# Designing a minibinder against a bacterial cupin domain-containing protein

The target is a bacterial cupin domain-containing protein.

Target sequence: MFHIIRPSIPDRRLLAIGLSLCVGAAAAADLDPKAISIKLPDQIKWVANPSGSETAVLVGDPSKPGLYVVLNKWKAHHNSKPHAHPHDRFITVLSGTWWVGTGSDYNPDDLKPVPAGSFVTHYGNEVHYDGAKDEDTILQIVGMGPATSTPAPKK

Starting binder: MEEKRRELVREAVELQEEEAEAFGEDNPEEVKASLRESYERLLEDPDEVIYVAQIGPKGELVISVSPRTIEEAIERLKARREELRRA

Predicted complex (target, then binder):
Amino acid sequence: MFHIIRPSIPDRRLLAIGLSLCVGAAAAADLDPKAISIKLPDQIKWVANPSGSETAVLVGDPSKPGLYVVLNKWKAHHNSKPHAHPHDRFITVLSGTWWVGTGSDYNPDDLKPVPAGSFVTHYGNEVHYDGAKDEDTILQIVGMGPATSTPAPKK
Amino acid sequence: MEEKRRELVREAVELQEEEAEAFGEDNPEEVKASLRESYERLLEDPDEVIYVAQIGPKGELVISVSPRTIEEAIERLKARREELRRA
């Protein structure tokens, strides 16, 4: 998942612009890059999924064993159907209101609101469904890969 | 080179649109528009990687969020399409 950002070739005008950014980025410029890695909001790369969500990978590789950290965005009026993951997922609602349901009986009118700032554990192999209603919702998700989503069995 | 990349992106979008239909999203046209918009960014940044969601042979959603080249993503999506056709 590594993109090398190679914005432009430097010249004196770009150096002057860089110095202006140093006022806002002075703390980041003084930091040891071997000790800290920073992604600003505009540096986060979102990729759309066929499920109607978008994903940005921050740490690791969710398709492989090991720790991952991703952001997930539900566009307004999109939600998943009942499904489960093999491992616990630790979720913080960063913005918007996240709407959740549990169990294999899909009842989108009975979703429960989980506001920004909430912390949620989705336990492994337990069935749930989730999404957004009137506003986009951004989640941070931490877990152990591989991350898969298995639909609940059809009755 | 640029034309080939453009064709690969178009093919990747089409395959992802098929996954969206198979997923059963209530608003597939909005999802398809979002997929096209997201993949068009790959034409702007040739180092951009793709994350792929697929429907597995047992109806499970297999979300690959690993970095992939467009070529690798297309290979995975084509293999997935073959699996769906056999089911």
């Amino acid at each position: 998942m590594f993109h090398i950002i190679r914005p432009s070739i430097p010249d004196r005008r770009l150096l002057a612009i860089g110095l202006s950014l140093c006022v806002g980025a002075a703390a980041a410029a003084d930091l040891d890059p071997k000790a800290i890695s920073i992604k600003l909001p505009d540096q986060i790369k979102w990729v759309a999924n066929p499920s109607g969500s978008e994903t940005a990978v921050l740490v690791g590789d969710p398709s492989k064993p090991g720790l991952y950290v991703v952001l997930n965005k539900w566009k307004a009026h999109h939600n998943s159907k009942p499904h489960a993951h093999p491992h616990d997922r630790f979720i913080t609602v960063l913005s918007g209101t996240w709407w959740v349901g549990t169990g294999s009986d899909y009842n989108p009118d009975d979703l429960k609101p989980v506001p920004a700032g909430s912390f949620v554990t989705h336990y492994g192999n337990e069935v749930h469904y989730d999404g957004a209603k009137d506003e986009d919702t951004i989640l941070q998700i931490v877990g152990m890969g591989p991350a898969t989503s298995t639909p609940a069995p059809k009755k | 080179m640029e034309e080939k990349r453009r064709e690969l992106v178009r093919e990747a979008v089409e395959l992802q649109e098929e996954e969206a239909e198979a997923f059963g999203e209530d608003n597939p046209e909005e999802v398809k528009a979002s997929l096209r918009e997201s993949y068009e960014r790959l034409l702007e940044d040739p180092d951009e990687v793709i994350y792929v969601a697929q429907i597995g042979p047992k109806g499970e959603l297999v979300i690959s969020v690993s970095p992939r080249t467009i070529e690798e993503a297309i290979e995975r999506l084509k293999a997935r399409r073959e699996e769906l056709r056999r089911a």

Every structure and every effect on binding described here comes from computation rather than experiment.

## The binder's helices and strands

Candidate 1 makes the binder mutations V31F and S34M in helix 2 and L61I in strand 2. The starting design has no reliable placement on the target, so its contacts are unknown. Is this trio bad news for predicted binding?

Result: Yes, predicted binding suffers. With neither version placed reliably, contacts cannot explain why. The starting sequence remains the working design.

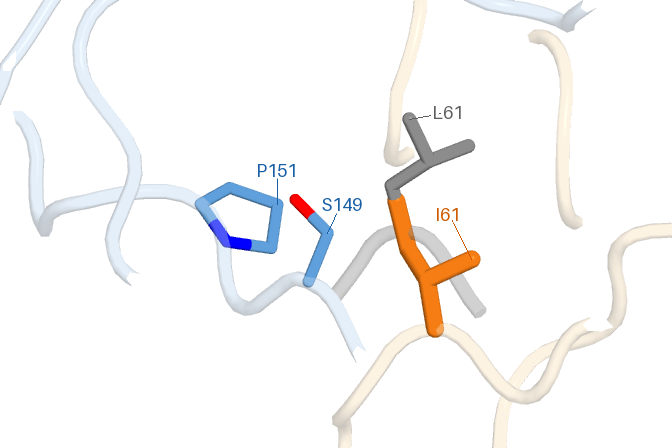
L61I near target Ser149 and Pro151, with the old side chain gray, the new one orange and target residues blue. These views use one predicted model apiece and draw its polar contacts as dashes; the text goes by what most predictions agree on, which may be fewer bonds.

Candidate 2 combines Y51I in strand 1 with L61N and V65A in strand 2. Could this be a favourable change for modelled binding?

Result: Neutral, neither favourable nor harmful in the prediction. The binder still finds no definite site, and the mutations are dropped.

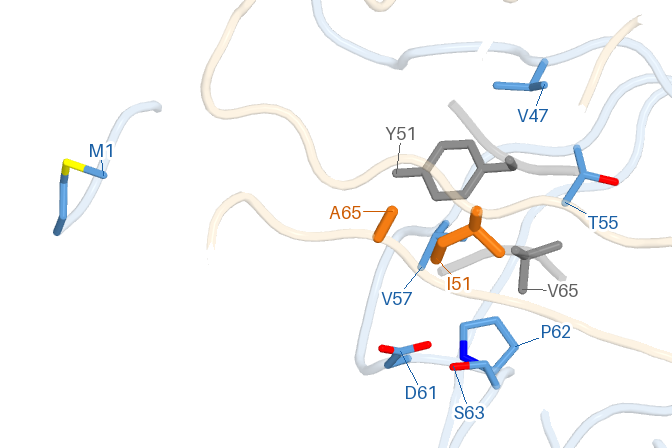
Y51I and V65A, with target residues including Val47, Val57, Asp61 and Pro62.

Candidate 3 puts G24Y and S66N in loops and E60V in strand 2. What is the net effect on computed binding?

Result: A net loss in computed binding. There is still no dependable interface to interpret, and the working design stands.

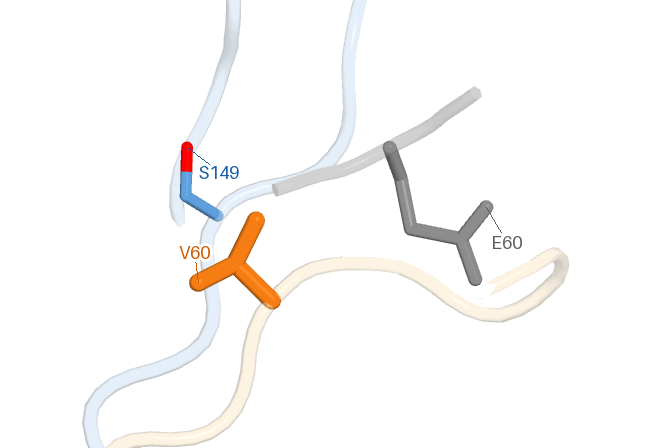
E60V beside target Ser149, with the old binder overlaid on the new pose.

Candidate 4 makes only Q16R, exchanging a neutral amide in helix 1 for a longer, positively charged side chain. Does that spell trouble for predicted binding?

Result: No, good news: predicted binding rises. The binder now takes up a definite position, with Arg16 against target Pro50. Arginine's long hydrocarbon stem may give the proline ring a surface to rest on. Q16R enters the working design.

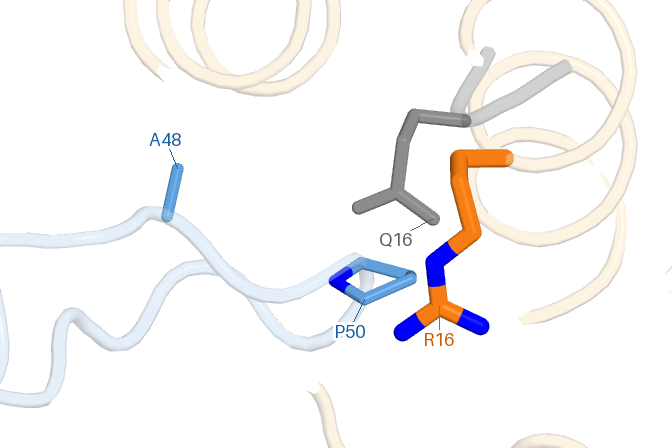
Q16R with target Ala48 and Pro50.

## Around target Pro50 and Thr148

Candidate 5 carries F23L, N27Y and L61Q. In the binder, Phe23 of helix 1 lies against target Ser51 and Ser80, loop residue Asn27 grazes target His78, and Leu61 just reaches target Thr148. Is the combination predicted to be favourable?

Result: No, it is predicted to be unfavourable and is set aside. Tyr27 meets target Pro50 and Gln61 rests on target Thr148, but Leu23 has no consistent partner. Binder Glu19 and Leu35 also let go of target Pro50 and Asn49, respectively. Losing the aromatic ring at 23 may contribute, though that mutation is not tested alone.

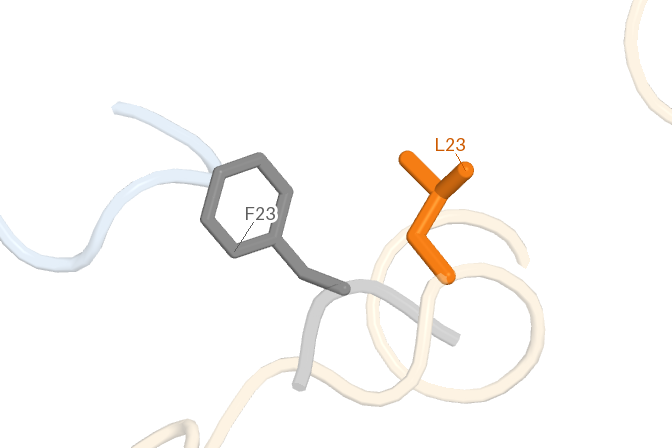
F23L, with the old binder overlaid on the new pose and no target residue near enough to draw.

Candidate 6 makes L61P alone, replacing the strand 2 leucine that brushes target Thr148. What does this do to modelled binding overall?

Result: A large net loss in modelled binding, and the binder's placement becomes uncertain. Leucine's contact is slight, so the likelier cause is the backbone: proline lacks an amide hydrogen and often distorts a strand. Leu61 stays.

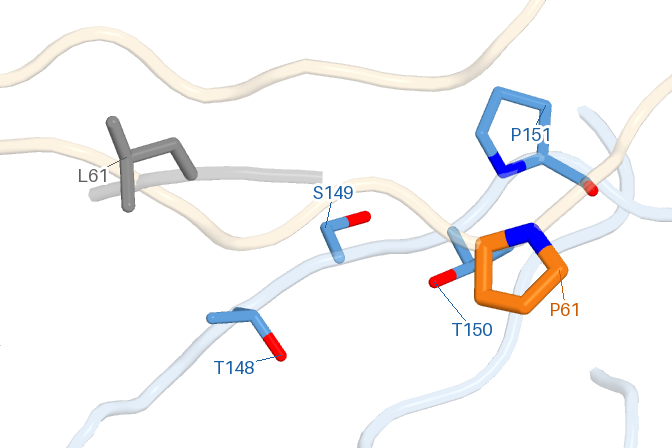
L61P overlaid on the earlier pose, with target Thr148, Ser149, Thr150 and Pro151.

Candidate 7 makes E19Q in helix 1, where Glu19 leans on target Pro50. Frankly, is that bad news for predicted binding?

Result: Yes, predicted binding suffers badly, and no trustworthy complex emerges. The mutation removes a negative charge while nearly preserving shape, and a contact with uncharged proline does not explain so large an effect. The working design keeps Glu19.

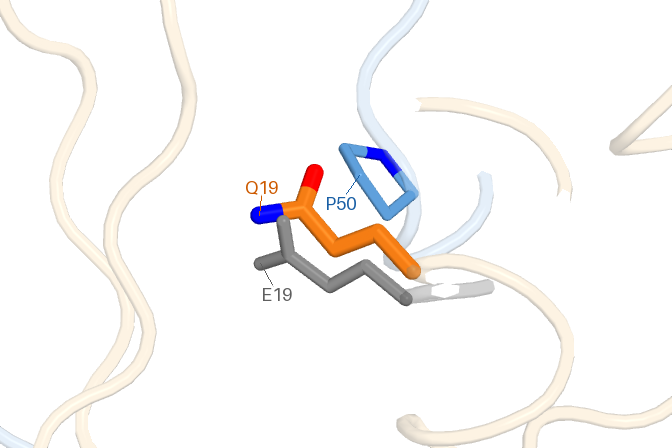
E19Q overlaid on the earlier pose, beside target Pro50.

Candidate 8 makes K58I in a binder loop, where Lys58 has no regular partner on the target. Would this count as favourable for computed binding?

Result: Neutral, with computed binding about the same. Ile58 skims target Pro151 and the binder shifts. Its Tyr39 and Glu48 gain contact with target Val47 and Lys45, respectively, while its Ile50 and Val62 leave target Val47 and Ala147. Gains and losses may cancel, and K58I is not kept.

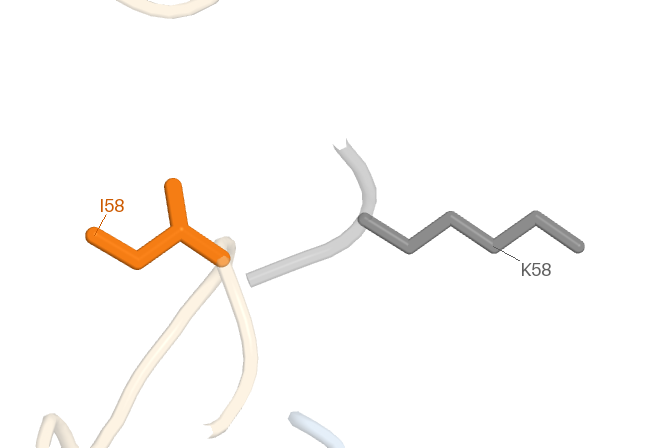
K58I, with the old binder overlaid on the new pose and no target residue within drawing range.

Candidate 9 makes V31Y in helix 2, where Val31 nestles against target Pro50 and Gly52. What is the net effect on predicted binding?

Result: A large net loss is predicted, and the binder no longer docks convincingly. Tyrosine is probably too bulky for a spot so close to the target's backbone, where compact valine fits. Val31 stays.

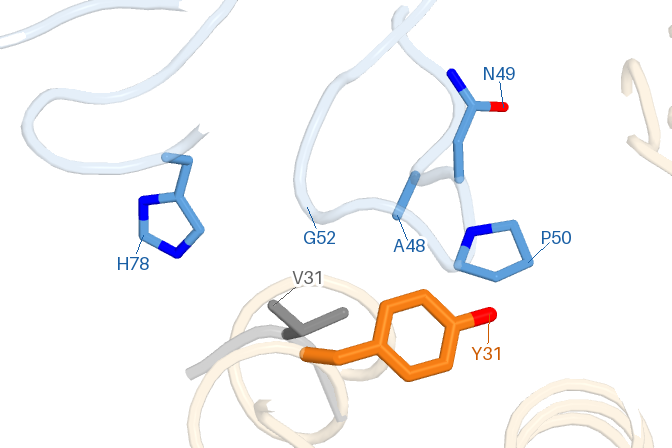
V31Y with target Ala48, Asn49, Pro50, Gly52 and His78.

Candidate 10 combines the reversal R16Q with L61E and L84F. Binder Arg16 rests on target Pro50, Leu61 grazes target Thr148, and Leu84 in helix 3 has no lasting target contact. Is this bad news for modelled binding?

Result: No, very good news: modelled binding rises sharply, and all three mutations enter the working design. Gln16 only brushes target Pro50, Glu61 lightly meets target Ala147 and Thr148, and Phe84 finds no steady partner. The main new contacts arise in strand 1, where Ala53 lies against target Asn49 and forms a backbone hydrogen bond with it, and Ile55 settles on target Pro50. Better seating of that strand may explain the gain, but no single mutation can take the credit.

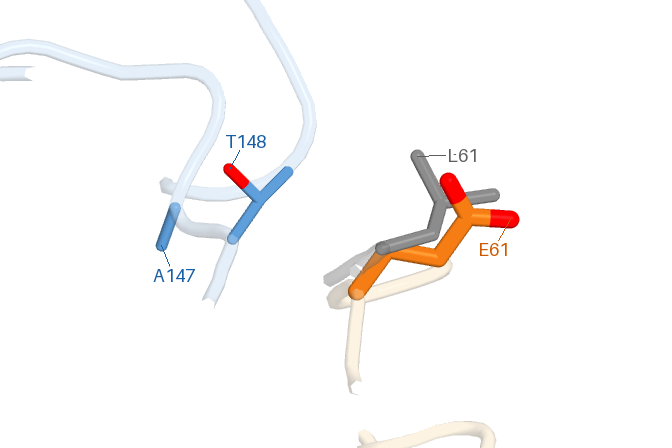
L61E with target Ala147 and Thr148.

## Charged contacts and the binder's strands

Candidate 11 makes A20I, E48Y and I55Q. Binder Ala20 in helix 1 touches target Pro50, loop residue Glu48 forms a salt bridge with target Lys45, and Ile55 covers target Pro50 and Ser51. Might these mutations favour predicted binding?

Result: No, the prediction is strongly unfavourable, with no clear binding position, and they are dropped. Crowding at 20, loss of the charge pair at 48 and added polarity at 55 are all plausible causes.

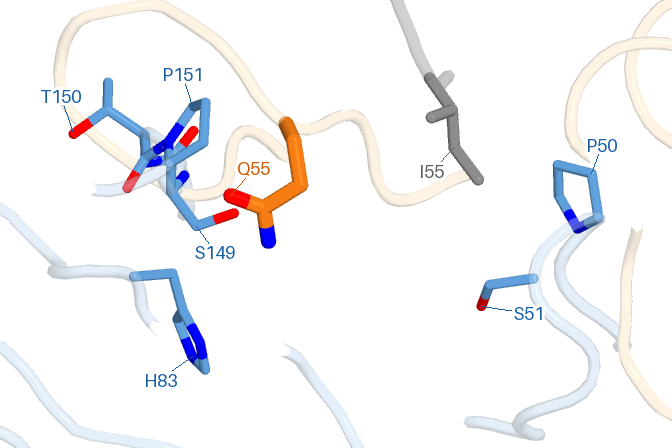
I55Q overlaid on the earlier pose, with target residues including Pro50, Ser51 and His83.

Candidate 12 carries Q16H, E30D and L35A. Binder Gln16 skims target Pro50. In helix 2, Glu30 pairs with the charge of target Lys75, and Leu35 lies across target Ala48, Asn49 and Pro50. How does computed binding change on balance?

Result: A large net loss in computed binding, leaving the complex ill-defined. Aspartate may be too short for the salt bridge, and alanine removes most of leucine's nonpolar surface, but their effects cannot be separated. None of the three is kept.

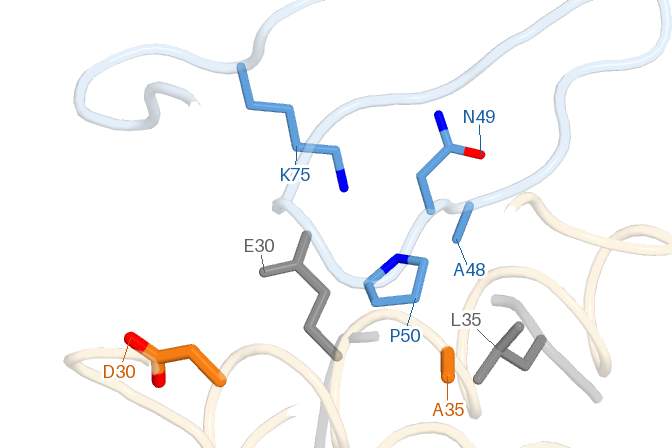
L35A and E30D with target Ala48, Asn49, Pro50 and Lys75.

Candidate 13 makes R41E, K58D and E61P. Binder Arg41 in helix 2 hydrogen-bonds to the backbone of target Trp46, Lys58 now grazes target Ser149 through Pro151, and Glu61 brushes target Ala147 and Thr148. Does predicted binding suffer?

Result: Yes, predicted binding suffers severely, and the binder cannot be placed reliably. Glutamate cannot donate arginine's hydrogen bond, and proline may again disturb strand 2. The working design is unchanged.

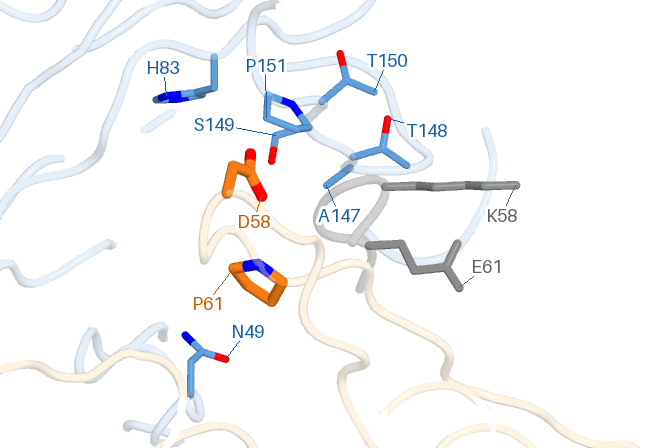
K58D and E61P overlaid on the earlier pose, with target Asn49, His83 and Ala147 through Pro151.

Candidate 14 combines Q16A, E25Y and Y51P. Binder Gln16 just reaches target Pro50, loop residue Glu25 rests on target His78, and Tyr51 spreads over target Val57, Asp61 and Pro62. Is this favourable for modelled binding?

Result: No, it is modelled as highly unfavourable, with no settled arrangement, and is discarded. Proline at 51 removes a broad aromatic surface and could bend strand 1, although the other mutations may share the blame.

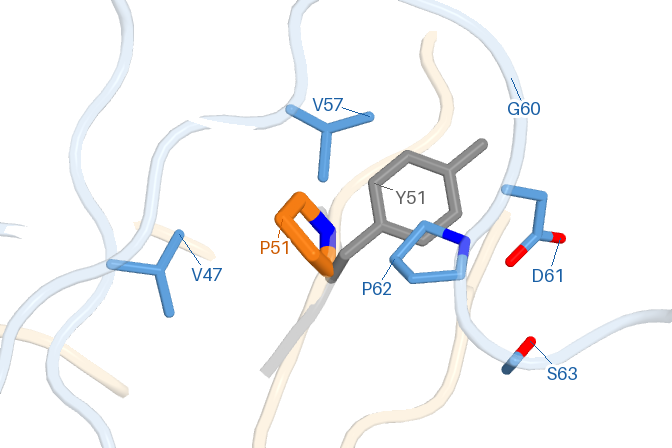
Y51P with target residues including Val47, Val57, Asp61 and Pro62.

## The target loops at Ser51, Lys81 and Ser149

Candidate 15 makes K4E, E19Q and F23Y, all in helix 1. Binder Lys4 has no consistent target contact, Glu19 leans on target Pro50, and Phe23 now only grazes target Ser51. What is the net effect on predicted binding?

Result: A net gain in predicted binding, and all three mutations join the working design. Tyr23 sits against target Ser51 and hydrogen-bonds to the backbone of target Lys81. Gln19 keeps the contact with target Pro50, while Glu4 has no regular partner. Tyrosine's added hydroxyl is a plausible cause, though it is not isolated. E19Q was very harmful alone in candidate 7, so its effect appears to depend on the surrounding sequence.

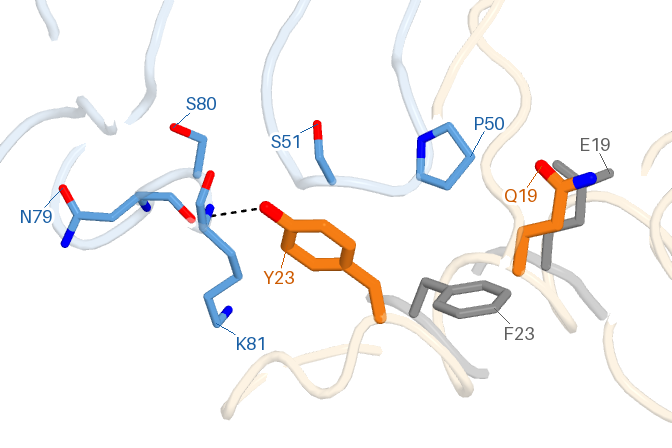
F23Y and E19Q with target Pro50, Ser51, Asn79, Ser80 and Lys81.

Candidate 16 carries Q16R, V49T and E61P. Binder Gln16 brushes target Pro50, loop residue Val49 has no stable target contact, and Glu61 skims target Ala147 and Thr148. Plainly put, is this bad news for computed binding?

Result: Yes, computed binding suffers greatly, the docking becomes unreliable, and the candidate is dropped. Q16R helped in an earlier sequence, whereas proline at 61 hurt on its own, making proline the likelier cause.

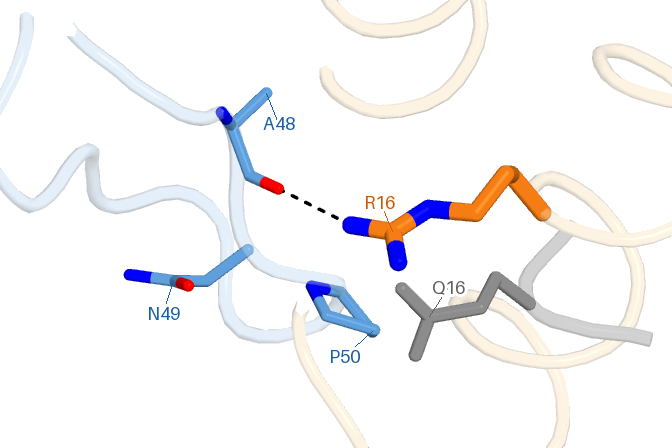
Q16R with target Ala48, Asn49 and Pro50.

Candidate 17 makes A12L, A53Q and E61P. Binder Ala12 in helix 1 has no steady partner, Ala53 holds target Asn49 through close contact and a backbone hydrogen bond, and Glu61 grazes target Ala147 and Thr148. Could this set favour predicted binding?

Result: No, the prediction is very unfavourable, and the set is not kept. The binder shifts, with Gln53 lying against target Asn49 and Pro50 and hydrogen-bonding to target Ser51. Pro61 just reaches target Ser149, and Leu12 remains unengaged. Binder Gln16, Ser38 and Tyr39 gain packing, but Ile50 leaves target Val47, Tyr51 leaves target Asp61, and Glu60 loses its backbone hydrogen bond with target Ser149. The bond from position 53 to target Asn49 goes too. The new contacts apparently cannot replace the strands' original grip.

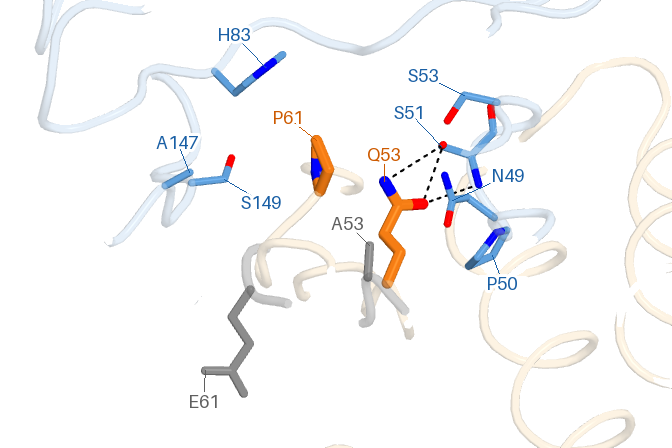
A53Q and E61P with target residues including Asn49, Pro50, Ser51 and Ser149.

Candidate 18 combines Q16R, E37R and E61P. Binder Gln16 lightly touches target Pro50, Glu37 in helix 2 has no lasting target contact, and Glu61 brushes target Ala147 and Thr148. Where does modelled binding end up overall?

Result: A large net loss in modelled binding, with no dependable complex, so the working design stands. Distortion of strand 2 is again a reasonable inference, since every candidate with Pro61 fares far worse.

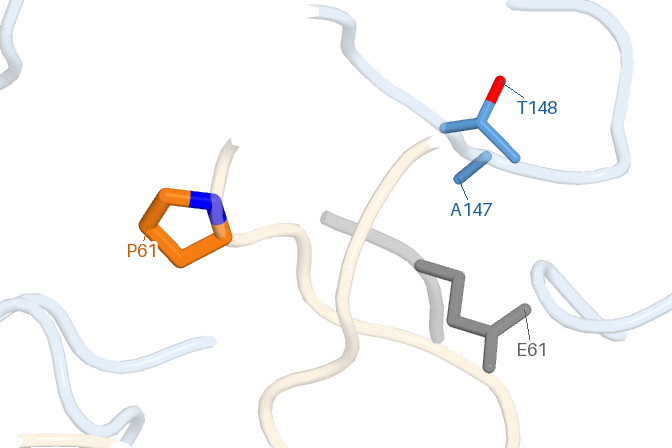
E61P overlaid on the earlier pose, with target Ala147 and Thr148.

## The whole interface

The best design is candidate 15, which differs from the start by K4E, E19Q, F23Y, L61E and L84F. Its predicted binding is far better than the starting design's, and its interface is modelled with confidence.

Final binder: MEEERRELVREAVELQEEQAEAYGEDNPEEVKASLRESYERLLEDPDEVIYVAQIGPKGEEVISVSPRTIEEAIERLKARREEFRRA

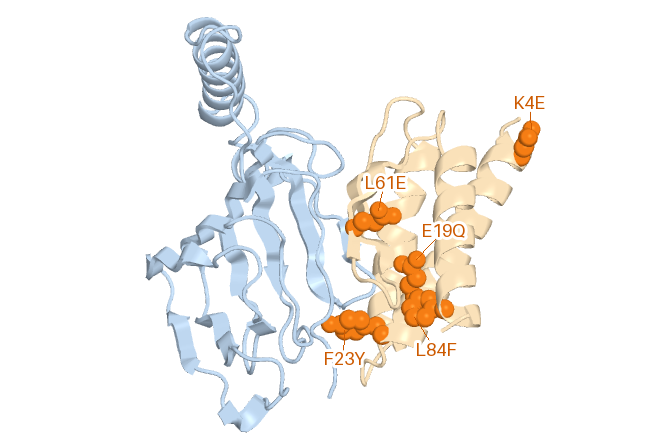
The final complex, with the target pale blue, the binder pale orange and side chains that differ from the start as orange spheres.

What does this target want from a binder? The predictions favour a close, largely nonpolar fit around target Pro50, supplied by binder Ala20, Val31, Leu35 and Ile55, with Gln19 alongside. Binder Ile50 and Val52 extend that surface over target Val47. Aromatic side chains suit two other sites: Tyr51 covers target Val57, Asp61 and Pro62, while Tyr23 meets target Ser51 and bonds to the backbone of target Lys81.

The favoured polar contacts pair acidic binder Glu30 and Glu48 with target Lys75 and Lys45, respectively. Binder Ser34 also hydrogen-bonds to target Lys75, while Ser38 and Arg41 reach the backbones of target Ala48 and Trp46. The binder's strands add backbone hydrogen bonds from Ala53 to target Asn49, Glu60 to target Ser149 and Val62 to target Ala147.

The predictions argue most directly against proline at binder position 61 and bulky tyrosine at 31. With less certainty, because the mutations come in groups, they discourage proline at 51, trimming Leu35 and disturbing the salt bridges. They also favour rechecking a mutation whenever the rest of the sequence changes, as positions 16 and 19 show.